The target is a GIY-YIG nuclease family protein from Rhodobacterales: MIDKRTARAAYKEAPDRWVIYAARTGGQCWVGATPNLHAAENRLTFQLKMKSCTVPGMQTAHDGNLTVEALEELDATLGPLARQDAVKSLRAAWAERLGATAMTR

The starting antibody Fv, with the heavy (H:) and light (L:) chains each numbered sequentially, was: VH: EVQLVQSGAEVKKPGESLRISCKGSGYTFTESDIEWVRQMPGKGLEWMGDIDLIESDINYSPSFQGHVTISADKSISTAYLQWSSLKASDTAMYYCAREGPTRDTVFDYWGQGTLVTVSS VL: DIVMTQTPLSLPVTPGEPASISCKSSQSLKGRRYNLIYLTWYLQKPGQSPQLLIYWASNRFSGVPDRFSGSGSGTDFTLKISRVEAEDVGVYYCQNGQDYPFTFGQGTKLEIK

Folding the sequences together gives this model.
Amino acid sequence: MIDKRTARAAYKEAPDRWVIYAARTGGQCWVGATPNLHAAENRLTFQLKMKSCTVPGMQTAHDGNLTVEALEELDATLGPLARQDAVKSLRAAWAERLGATAMTR
Amino acid sequence: EVQLVQSGAEVKKPGESLRISCKGSGYTFTESDIEWVRQMPGKGLEWMGDIDLIESDINYSPSFQGHVTISADKSISTAYLQWSSLKASDTAMYYCAREGPTRDTVFDYWGQGTLVTVSS
Amino acid sequence: DIVMTQTPLSLPVTPGEPASISCKSSQSLKGRRYNLIYLTWYLQKPGQSPQLLIYWASNRFSGVPDRFSGSGSGTDFTLKISRVEAEDVGVYYCQNGQDYPFTFGQGTKLEIK
Repeated sequence: MIDKRTARAAYKEAPDRWVIYAARTGGQCWVGATPNLHAAENRLTFQLKMKSCTVPGMQTAHDGNLTVEALEELDATLGPLARQDAVKSLRAAWAERLGATAMTR
Repeated sequence: EVQLVQSGAEVKKPGESLRISCKGSGYTFTESDIEWVRQMPGKGLEWMGDIDLIESDINYSPSFQGHVTISADKSISTAYLQWSSLKASDTAMYYCAREGPTRDTVFDYWGQGTLVTVSS
Repeated sequence: DIVMTQTPLSLPVTPGEPASISCKSSQSLKGRRYNLIYLTWYLQKPGQSPQLLIYWASNRFSGVPDRFSGSGSGTDFTLKISRVEAEDVGVYYCQNGQDYPFTFGQGTKLEIK
């Protein structure tokens, strides 16, 4: 066999690169984590448009503008458990640093 | 092997409630989104909404918000689509699909479909 | 909402001949953060569930014959079949994956004439 493939072999690998990000609207800031910043920005934008955002305080603060910015990329070599731990600690640290609300998800 | 197995065909009357199911196997269910797609008889595909099992979020197409409820039971790797009061216009084939790895909105595996017939 | 427009809606072909299906989006499907193009093609064979053919505009899914190819960027996309076979009969759909809602094109029915 020329090529041995995993369950994901059907896809060209997009970097599964977890990032800590800041979302800002209405003069307030939230810090989240995601493996896909494009998808996270799209989801938040859509949920705010549909008045269905469950991030605490975000729907109420929303002023029609949302900005999403990467703060830090996680080490791509982390295993799943180490990544979970890193996400929790980095999200909390960034939220404190920015005076922002940490997202719980 | 990745599989999505849907509940069987349903014949209902207007005003009745219904919940159909989509059970995932062969992958880590909670790490992928489940998408719902409607196909009315003789018509094309319509995205209804999804449930993001990583973020525990539900998103509805504007056309379906308030008309259906999407939910899941992670303990049995099952997603649900339900109506509180069916209409004849709900007659359609309903598919569930998995969003592929990296959450890039590629529906790589689909269920076999659940035919819902609503008639008086 | 991003509107996906397919042409033609019906495509009769002679076996062994090429086929080409156009899909146009009302907004760019290019990612803001990654160099990816969020356009997906599916085939629904008669009586079957849809199946993934092409993802990110041009990548063939596992098991898809190399006679299928996808191209395009921005708002204009093409699915080509270099030599149509009888098993290629069905309805082809493009889908927007760039932003919610994840709308489909109307479908293109490919038939053997």

All structures and binding effects described here were predicted by computer, and none was measured.

## Step 1: L:Q98Y

L:Gln98, in CDR-L3, hydrogen-bonded through its backbone to the target's His38 and Asn42. With tyrosine there, predicted affinity decreased sharply, and the starting Fv remained the working design. The variant had no reliable bound pose. Tyrosine has the same backbone groups, so its bulky ring may have kept the loop from sitting close to the target helix.

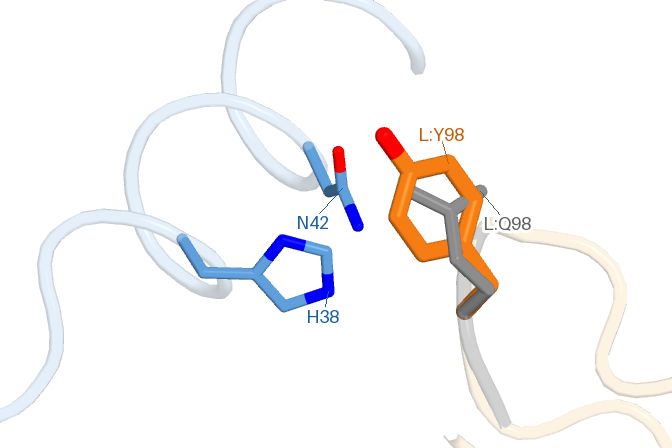
L:Q98Y near target His38 and Asn42, with the old side chain in gray, the new one in orange and target residues in blue. Here and below, any dashes link polar atoms that lie close in one sampled model; the text follows the consensus of the predictions, so the two can differ.

## Step 2: L:R33S

In CDR-L1, L:Arg33 lay against the target's Leu37 and His38, formed a salt bridge with Glu41 and hydrogen-bonded to the backbone of Val68. The predicted effect of serine was negative, so arginine stayed. The model could not place this variant with confidence. A short, neutral side chain presumably supplied neither the reach for packing nor a charge to pair with Glu41.

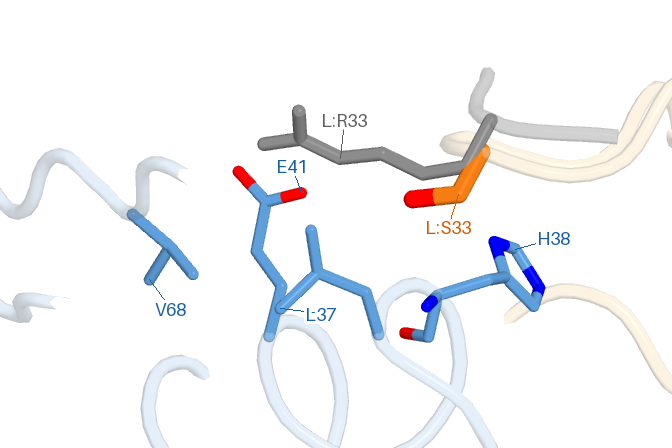
L:R33S with target Leu37, His38, Glu41 and Val68.

## Step 3: L:Y100I

L:Tyr100 of CDR-L3 rested on the target's Asn42, Arg43 and Phe46. Isoleucine caused a large decrease in predicted affinity and was dropped. The binding mode became uncertain. A branched aliphatic group is probably a poor stand-in for a flat ring, which can cover a broad patch of helix and interact favorably with both arginine and phenylalanine.

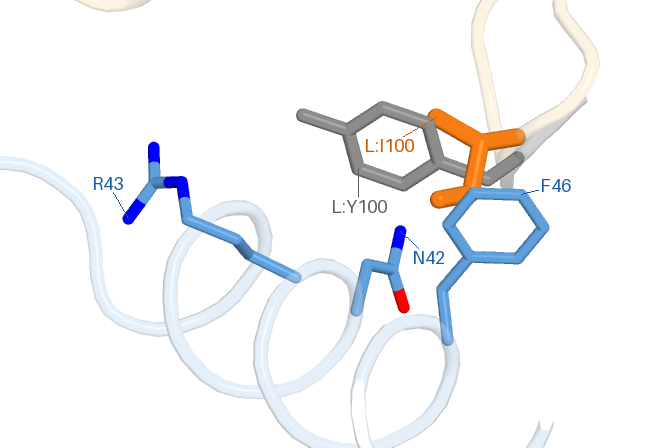
L:Y100I beside target Asn42, Arg43 and Phe46.

## Step 4: H:V106F

H:Val106, in CDR-H3, had no consistent contact with the target. The predicted effect of phenylalanine was strongly negative, and valine was retained. No dependable pose emerged, and there was no lost contact to explain why. The larger ring may have disturbed the loop or the packing between the antibody's chains.

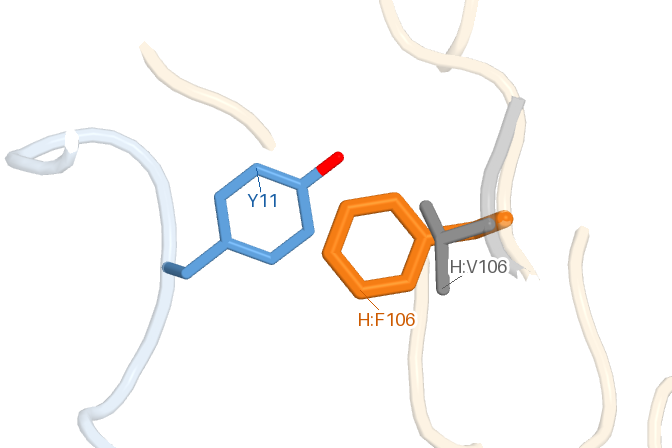
H:V106F shown with target Tyr11.

## Step 5: H:E55D

H:Glu55, in CDR-H2, only grazed the target's Ala33, Arg43 and Arg105. Shortening it to aspartate decreased predicted affinity greatly, leaving the working design unchanged. The complex was no longer confidently modelled. The charge was conserved and the old contacts were faint, so they offer little explanation. Reach or loop shape may have mattered in this background.

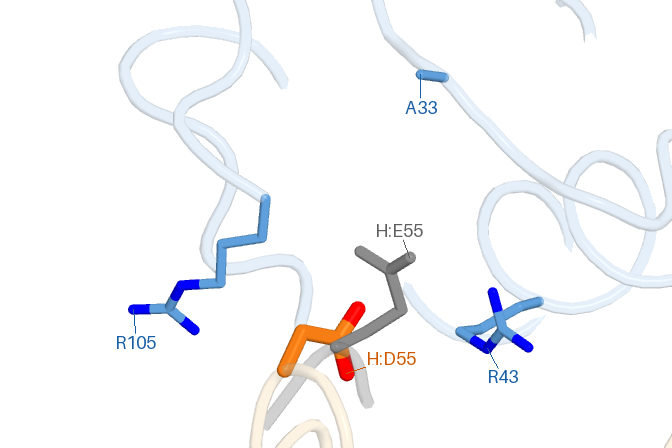
H:E55D with target Ala33, Arg43 and Arg105.

## Step 6: H:N59L

H:Asn59, also in CDR-H2, packed against the target's Phe46 and hydrogen-bonded to Gln47. Predicted affinity increased with leucine, and this variant became the working design.

Leucine packed against Arg43, Phe46 and Gln47, and the pose shifted. H:Asp50 and H:Asp57 formed salt bridges with Arg43 in the new arrangement, and H:Ile54 met target Trp18, while H:Asp104 lost its hydrogen bond to target Asn36. A nonpolar side chain probably suited the phenyl ring and the aliphatic stems of its neighbors, although the rearrangement may have contributed as well.

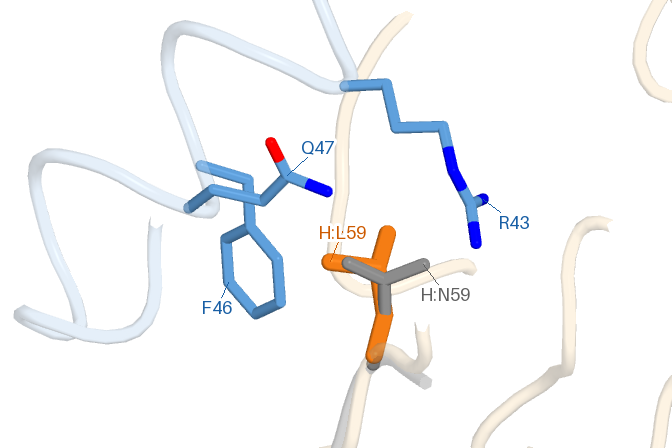
H:N59L against target Arg43, Phe46 and Gln47.

## Step 7: H:R98F

At the base of CDR-H3, H:Arg98 made only glancing contact with the target's Tyr11. Phenylalanine had a strongly negative predicted effect and was not kept. The variant lacked a trustworthy pose, which so small a contact hardly explains. Arginine here often helps brace CDR-H3 in antibodies, so the cost may have been structural.

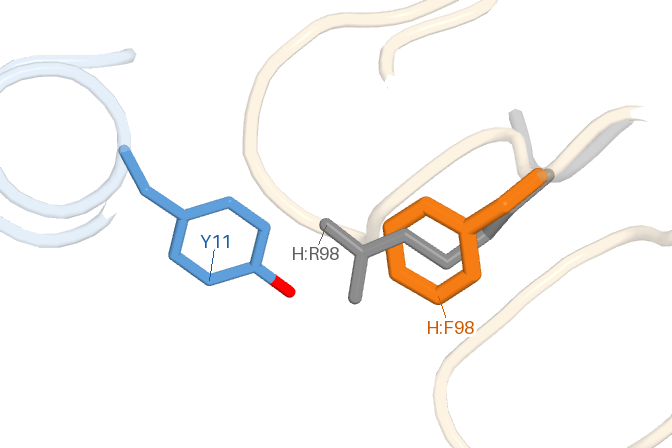
H:R98F near target Tyr11.

## Step 8: L:Y100Q

In the working design, L:Tyr100 still covered the target's Asn42, Arg43 and Phe46, and now also hydrogen-bonded to Arg43. Predicted affinity decreased steeply with glutamine, so tyrosine stayed. Again no convincing pose was found. Together with step 3, this suggested that neither hydrophobicity nor hydrogen-bonding ability was enough, and that the aromatic ring itself mattered.

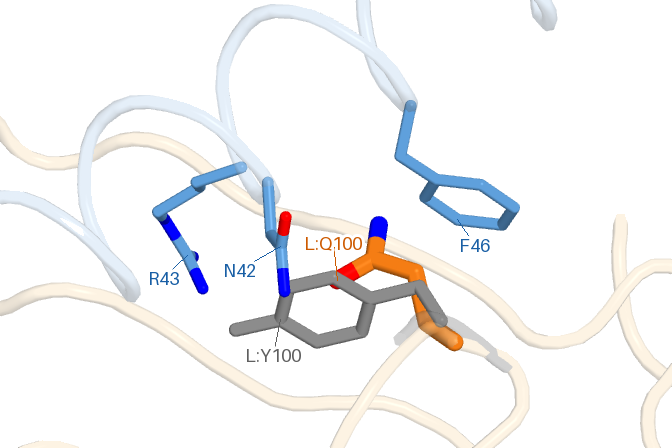
L:Y100Q beside target Asn42, Arg43 and Phe46.

## Step 9: L:Y38Q

L:Tyr38, in CDR-L1, leaned on the target's His38. For glutamine the predicted effect was strongly negative, and the substitution was discarded. The model settled on no clear binding mode. A flexible amide probably could not replace the rigid surface that tyrosine offered the histidine ring.

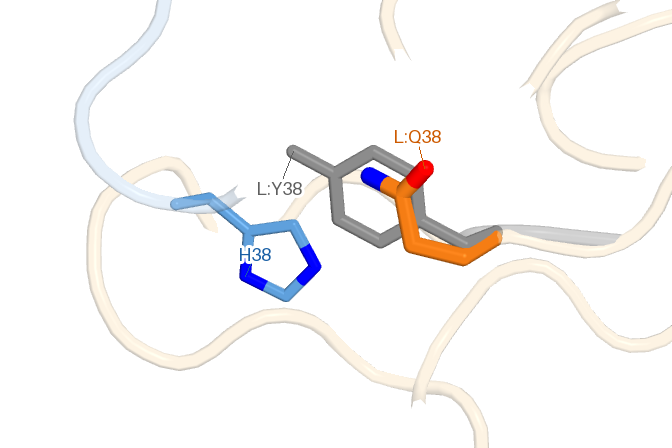
L:Y38Q next to target His38.

## Step 10: H:T102R

H:Thr102, in CDR-H3, packed against the target's Pro15 and Asp16, and its backbone hydrogen-bonded to Asn36. Arginine had a positive predicted effect and entered the working design.

The pose shifted, and the backbone bond to Asn36 was the only steady contact of H:Arg102. The contacts therefore did not explain the gain. A positive charge might suit the acidic neighborhood of Asp16, but no salt bridge appeared.

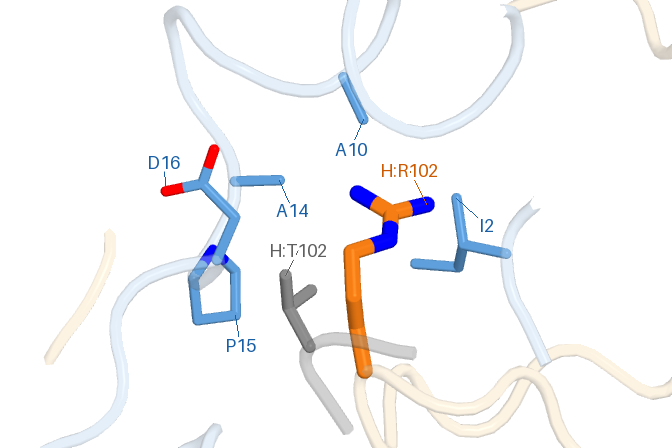
H:T102R with target Ile2, Ala10, Ala14, Pro15 and Asp16.

## Step 11: H:D104E

H:Asp104 of CDR-H3 by now only brushed the target's Asn36. Lengthening it to glutamate decreased predicted affinity, and aspartate was kept. Glutamate did hydrogen-bond to Asn36, but the pose moved too. The new bond may not have repaid that adjustment or the cost of ordering a more flexible side chain.

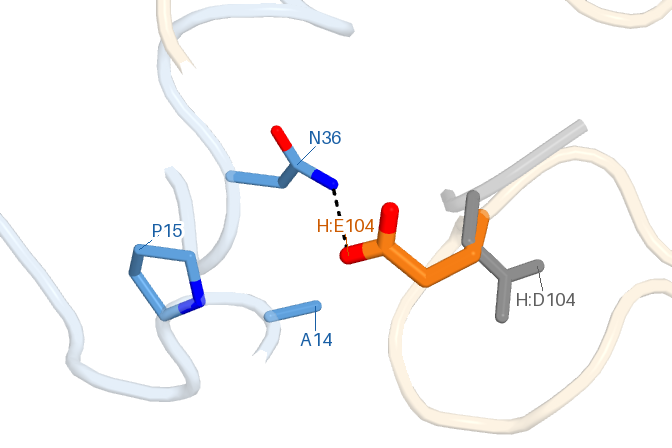
H:D104E with target Ala14, Pro15 and Asn36.

## Step 12: H:S56N

H:Ser56, in CDR-H2, made no lasting contact with the target. The predicted effect of asparagine was positive, and it was carried forward. H:Asn56 just reached target Arg105, while L:Tyr34 gained packing against target Asn36. With so little direct contact, the benefit may have come from a subtle change in loop shape or seating.

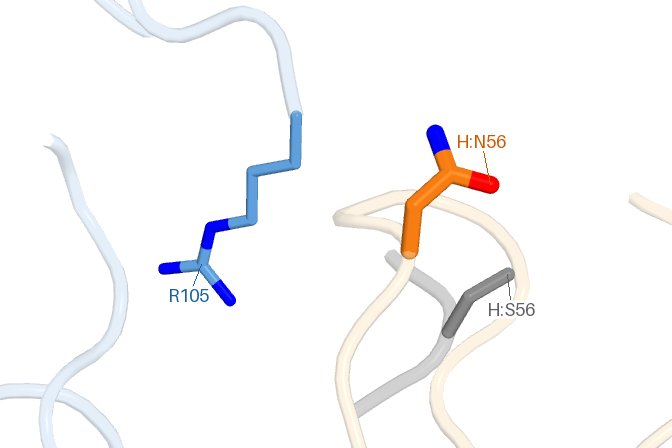
H:S56N near target Arg105.

## Step 13: H:D52I and H:E55D

Both CDR-H2 residues were marginal contacts at this point. H:Asp52, originally salt-bridged to the target's Arg43, now only skimmed it, and H:Glu55 grazed Ala33, Met103 and Arg105. With the two substitutions together, predicted affinity increased, and both joined the working design.

H:Ile52 packed against Arg43 and H:Asp55 against Arg105. Elsewhere, H:Glu31 met target Pro80 and L:Pro101 met target Phe46, while H:Ile54 left Trp18. With H:Asp50 and H:Asp57 already pairing with Arg43, nonpolar packing may have been more useful than another nearby acid. Neither substitution can be credited separately, however. H:E55D had been strongly unfavorable in step 5, so its effect apparently depended on its partner here or on the intervening changes.

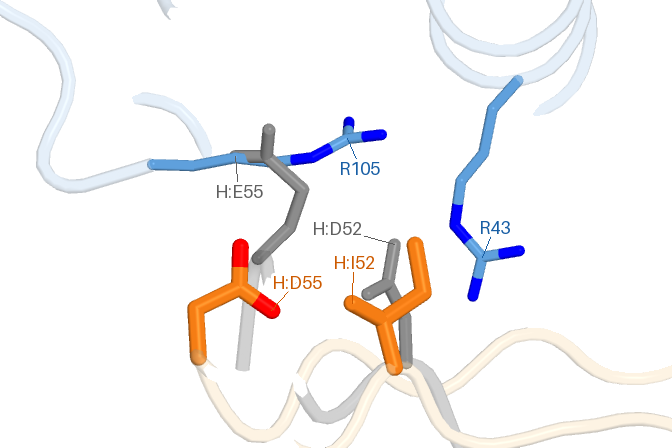
H:D52I and H:E55D with target Arg43 and Arg105, the old binder overlaid on the new pose.

## Step 14: H:R102T

H:Arg102 now packed against the target's Pro15 as well as making its backbone bond to Asn36. Returning to threonine had a negative predicted effect, so arginine remained.

Threonine kept the backbone bond but lost the Pro15 packing. L:Tyr34 also lost its packing on target Asn36, and L:Gln98 its packing on target His38. Since threonine had touched Pro15 before step 10, that contact alone was unlikely to explain the preference. Arginine may instead have helped seat the wider interface.

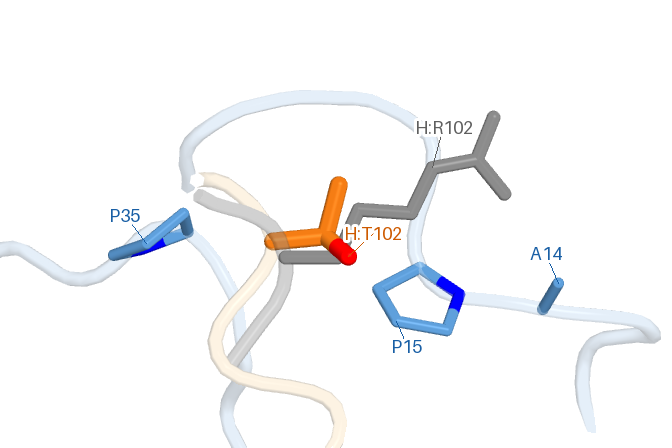
H:R102T with target Ala14, Pro15 and Pro35.

## Step 15: H:R103L

H:Arg103, in CDR-H3, lay against the target's Pro35 and hydrogen-bonded through its backbone to Asn36. Leucine produced a large decrease in predicted affinity and was rejected.

It packed against target Tyr11 instead, in a shifted pose. H:Asp104 gained a hydrogen bond to Asn36, but H:Arg102 lost its own. The contact of H:Glu31 with target Pro80 and the backbone bond between L:Asn35 and target Lys12 also disappeared. The new hydrophobic contact seems to have come at the expense of the fit across both chains.

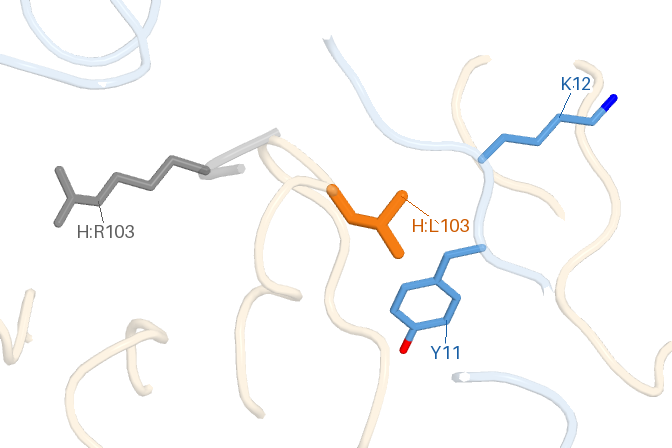
H:R103L with target Tyr11 and Lys12, the old binder overlaid on the new pose.

## Step 16: H:D104E and L:Y38R

H:Asp104 was in faint contact with the target's Asn36, and L:Tyr38 packed against its His38. The predicted effect of the pair was strongly negative, and neither substitution was kept. No reliable pose was obtained. Their shares cannot be separated, though H:D104E had been unfavorable in step 11, and step 9 had suggested a need for the ring of L:Tyr38.

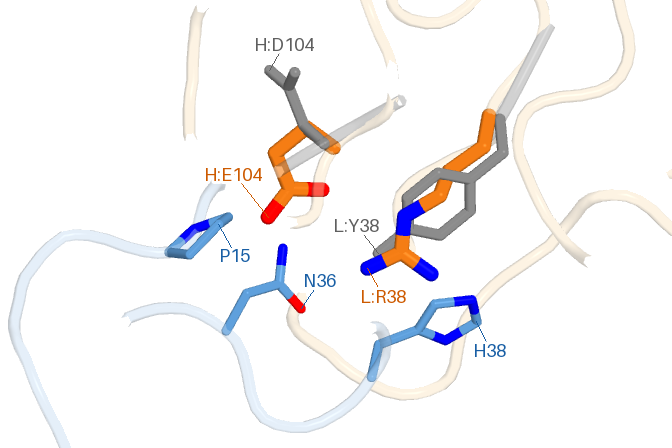
H:D104E and L:Y38R with target Pro15, Asn36 and His38.

## The final design

The best design overall was the one from step 13: VH: EVQLVQSGAEVKKPGESLRISCKGSGYTFTESDIEWVRQMPGKGLEWMGDIILIDNDILYSPSFQGHVTISADKSISTAYLQWSSLKASDTAMYYCAREGPRRDTVFDYWGQGTLVTVSS VL: DIVMTQTPLSLPVTPGEPASISCKSSQSLKGRRYNLIYLTWYLQKPGQSPQLLIYWASNRFSGVPDRFSGSGSGTDFTLKISRVEAEDVGVYYCQNGQDYPFTFGQGTKLEIK

It carried H:D52I, H:E55D, H:S56N, H:N59L and H:T102R, with the light chain unchanged. Its predicted affinity was far higher than that of the starting Fv, and its interface was modelled with confidence.

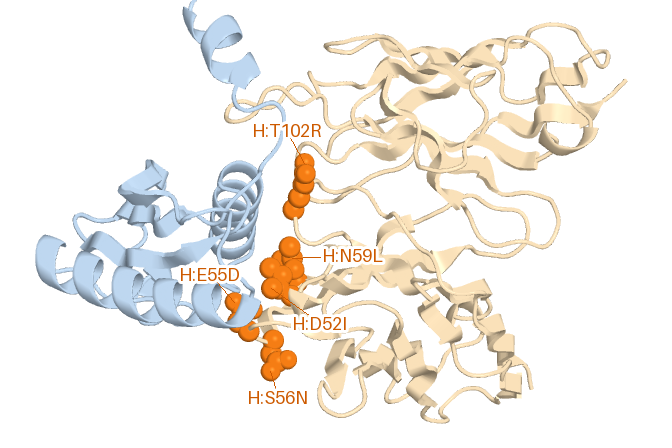
The final complex, with the target in pale blue, the binder in pale orange and the side chains that differ from the start as orange spheres.

## What the predictions favored

The interface centered on the target's helical surface from Leu37 to Met50. The predictions favored tyrosine at L:38 against His38 and at L:100 against Asn42, Arg43 and Phe46. They also favored a long, positive side chain at L:33 for Glu41, and glutamine over a bulky ring at L:98.

Around target Arg43 and Phe46, the preferred arrangement combined acids at H:50 and H:57 with nonpolar packing from H:Leu59. H:Ile52 and H:Asp55 were supported only as a pair, and H:Asn56 helped with little direct contact. Near the target's Pro15, Pro35 and Asn36 loops, arginine was preferred at H:102 and H:103, with both backbones bonding to Asn36.

The predictions argued against removing the light-chain tyrosine rings tested, placing phenylalanine at H:98 or H:106, lengthening H:Asp104 or putting leucine at H:103. A new local contact was no guarantee of higher predicted affinity when the rest of the antibody moved with it.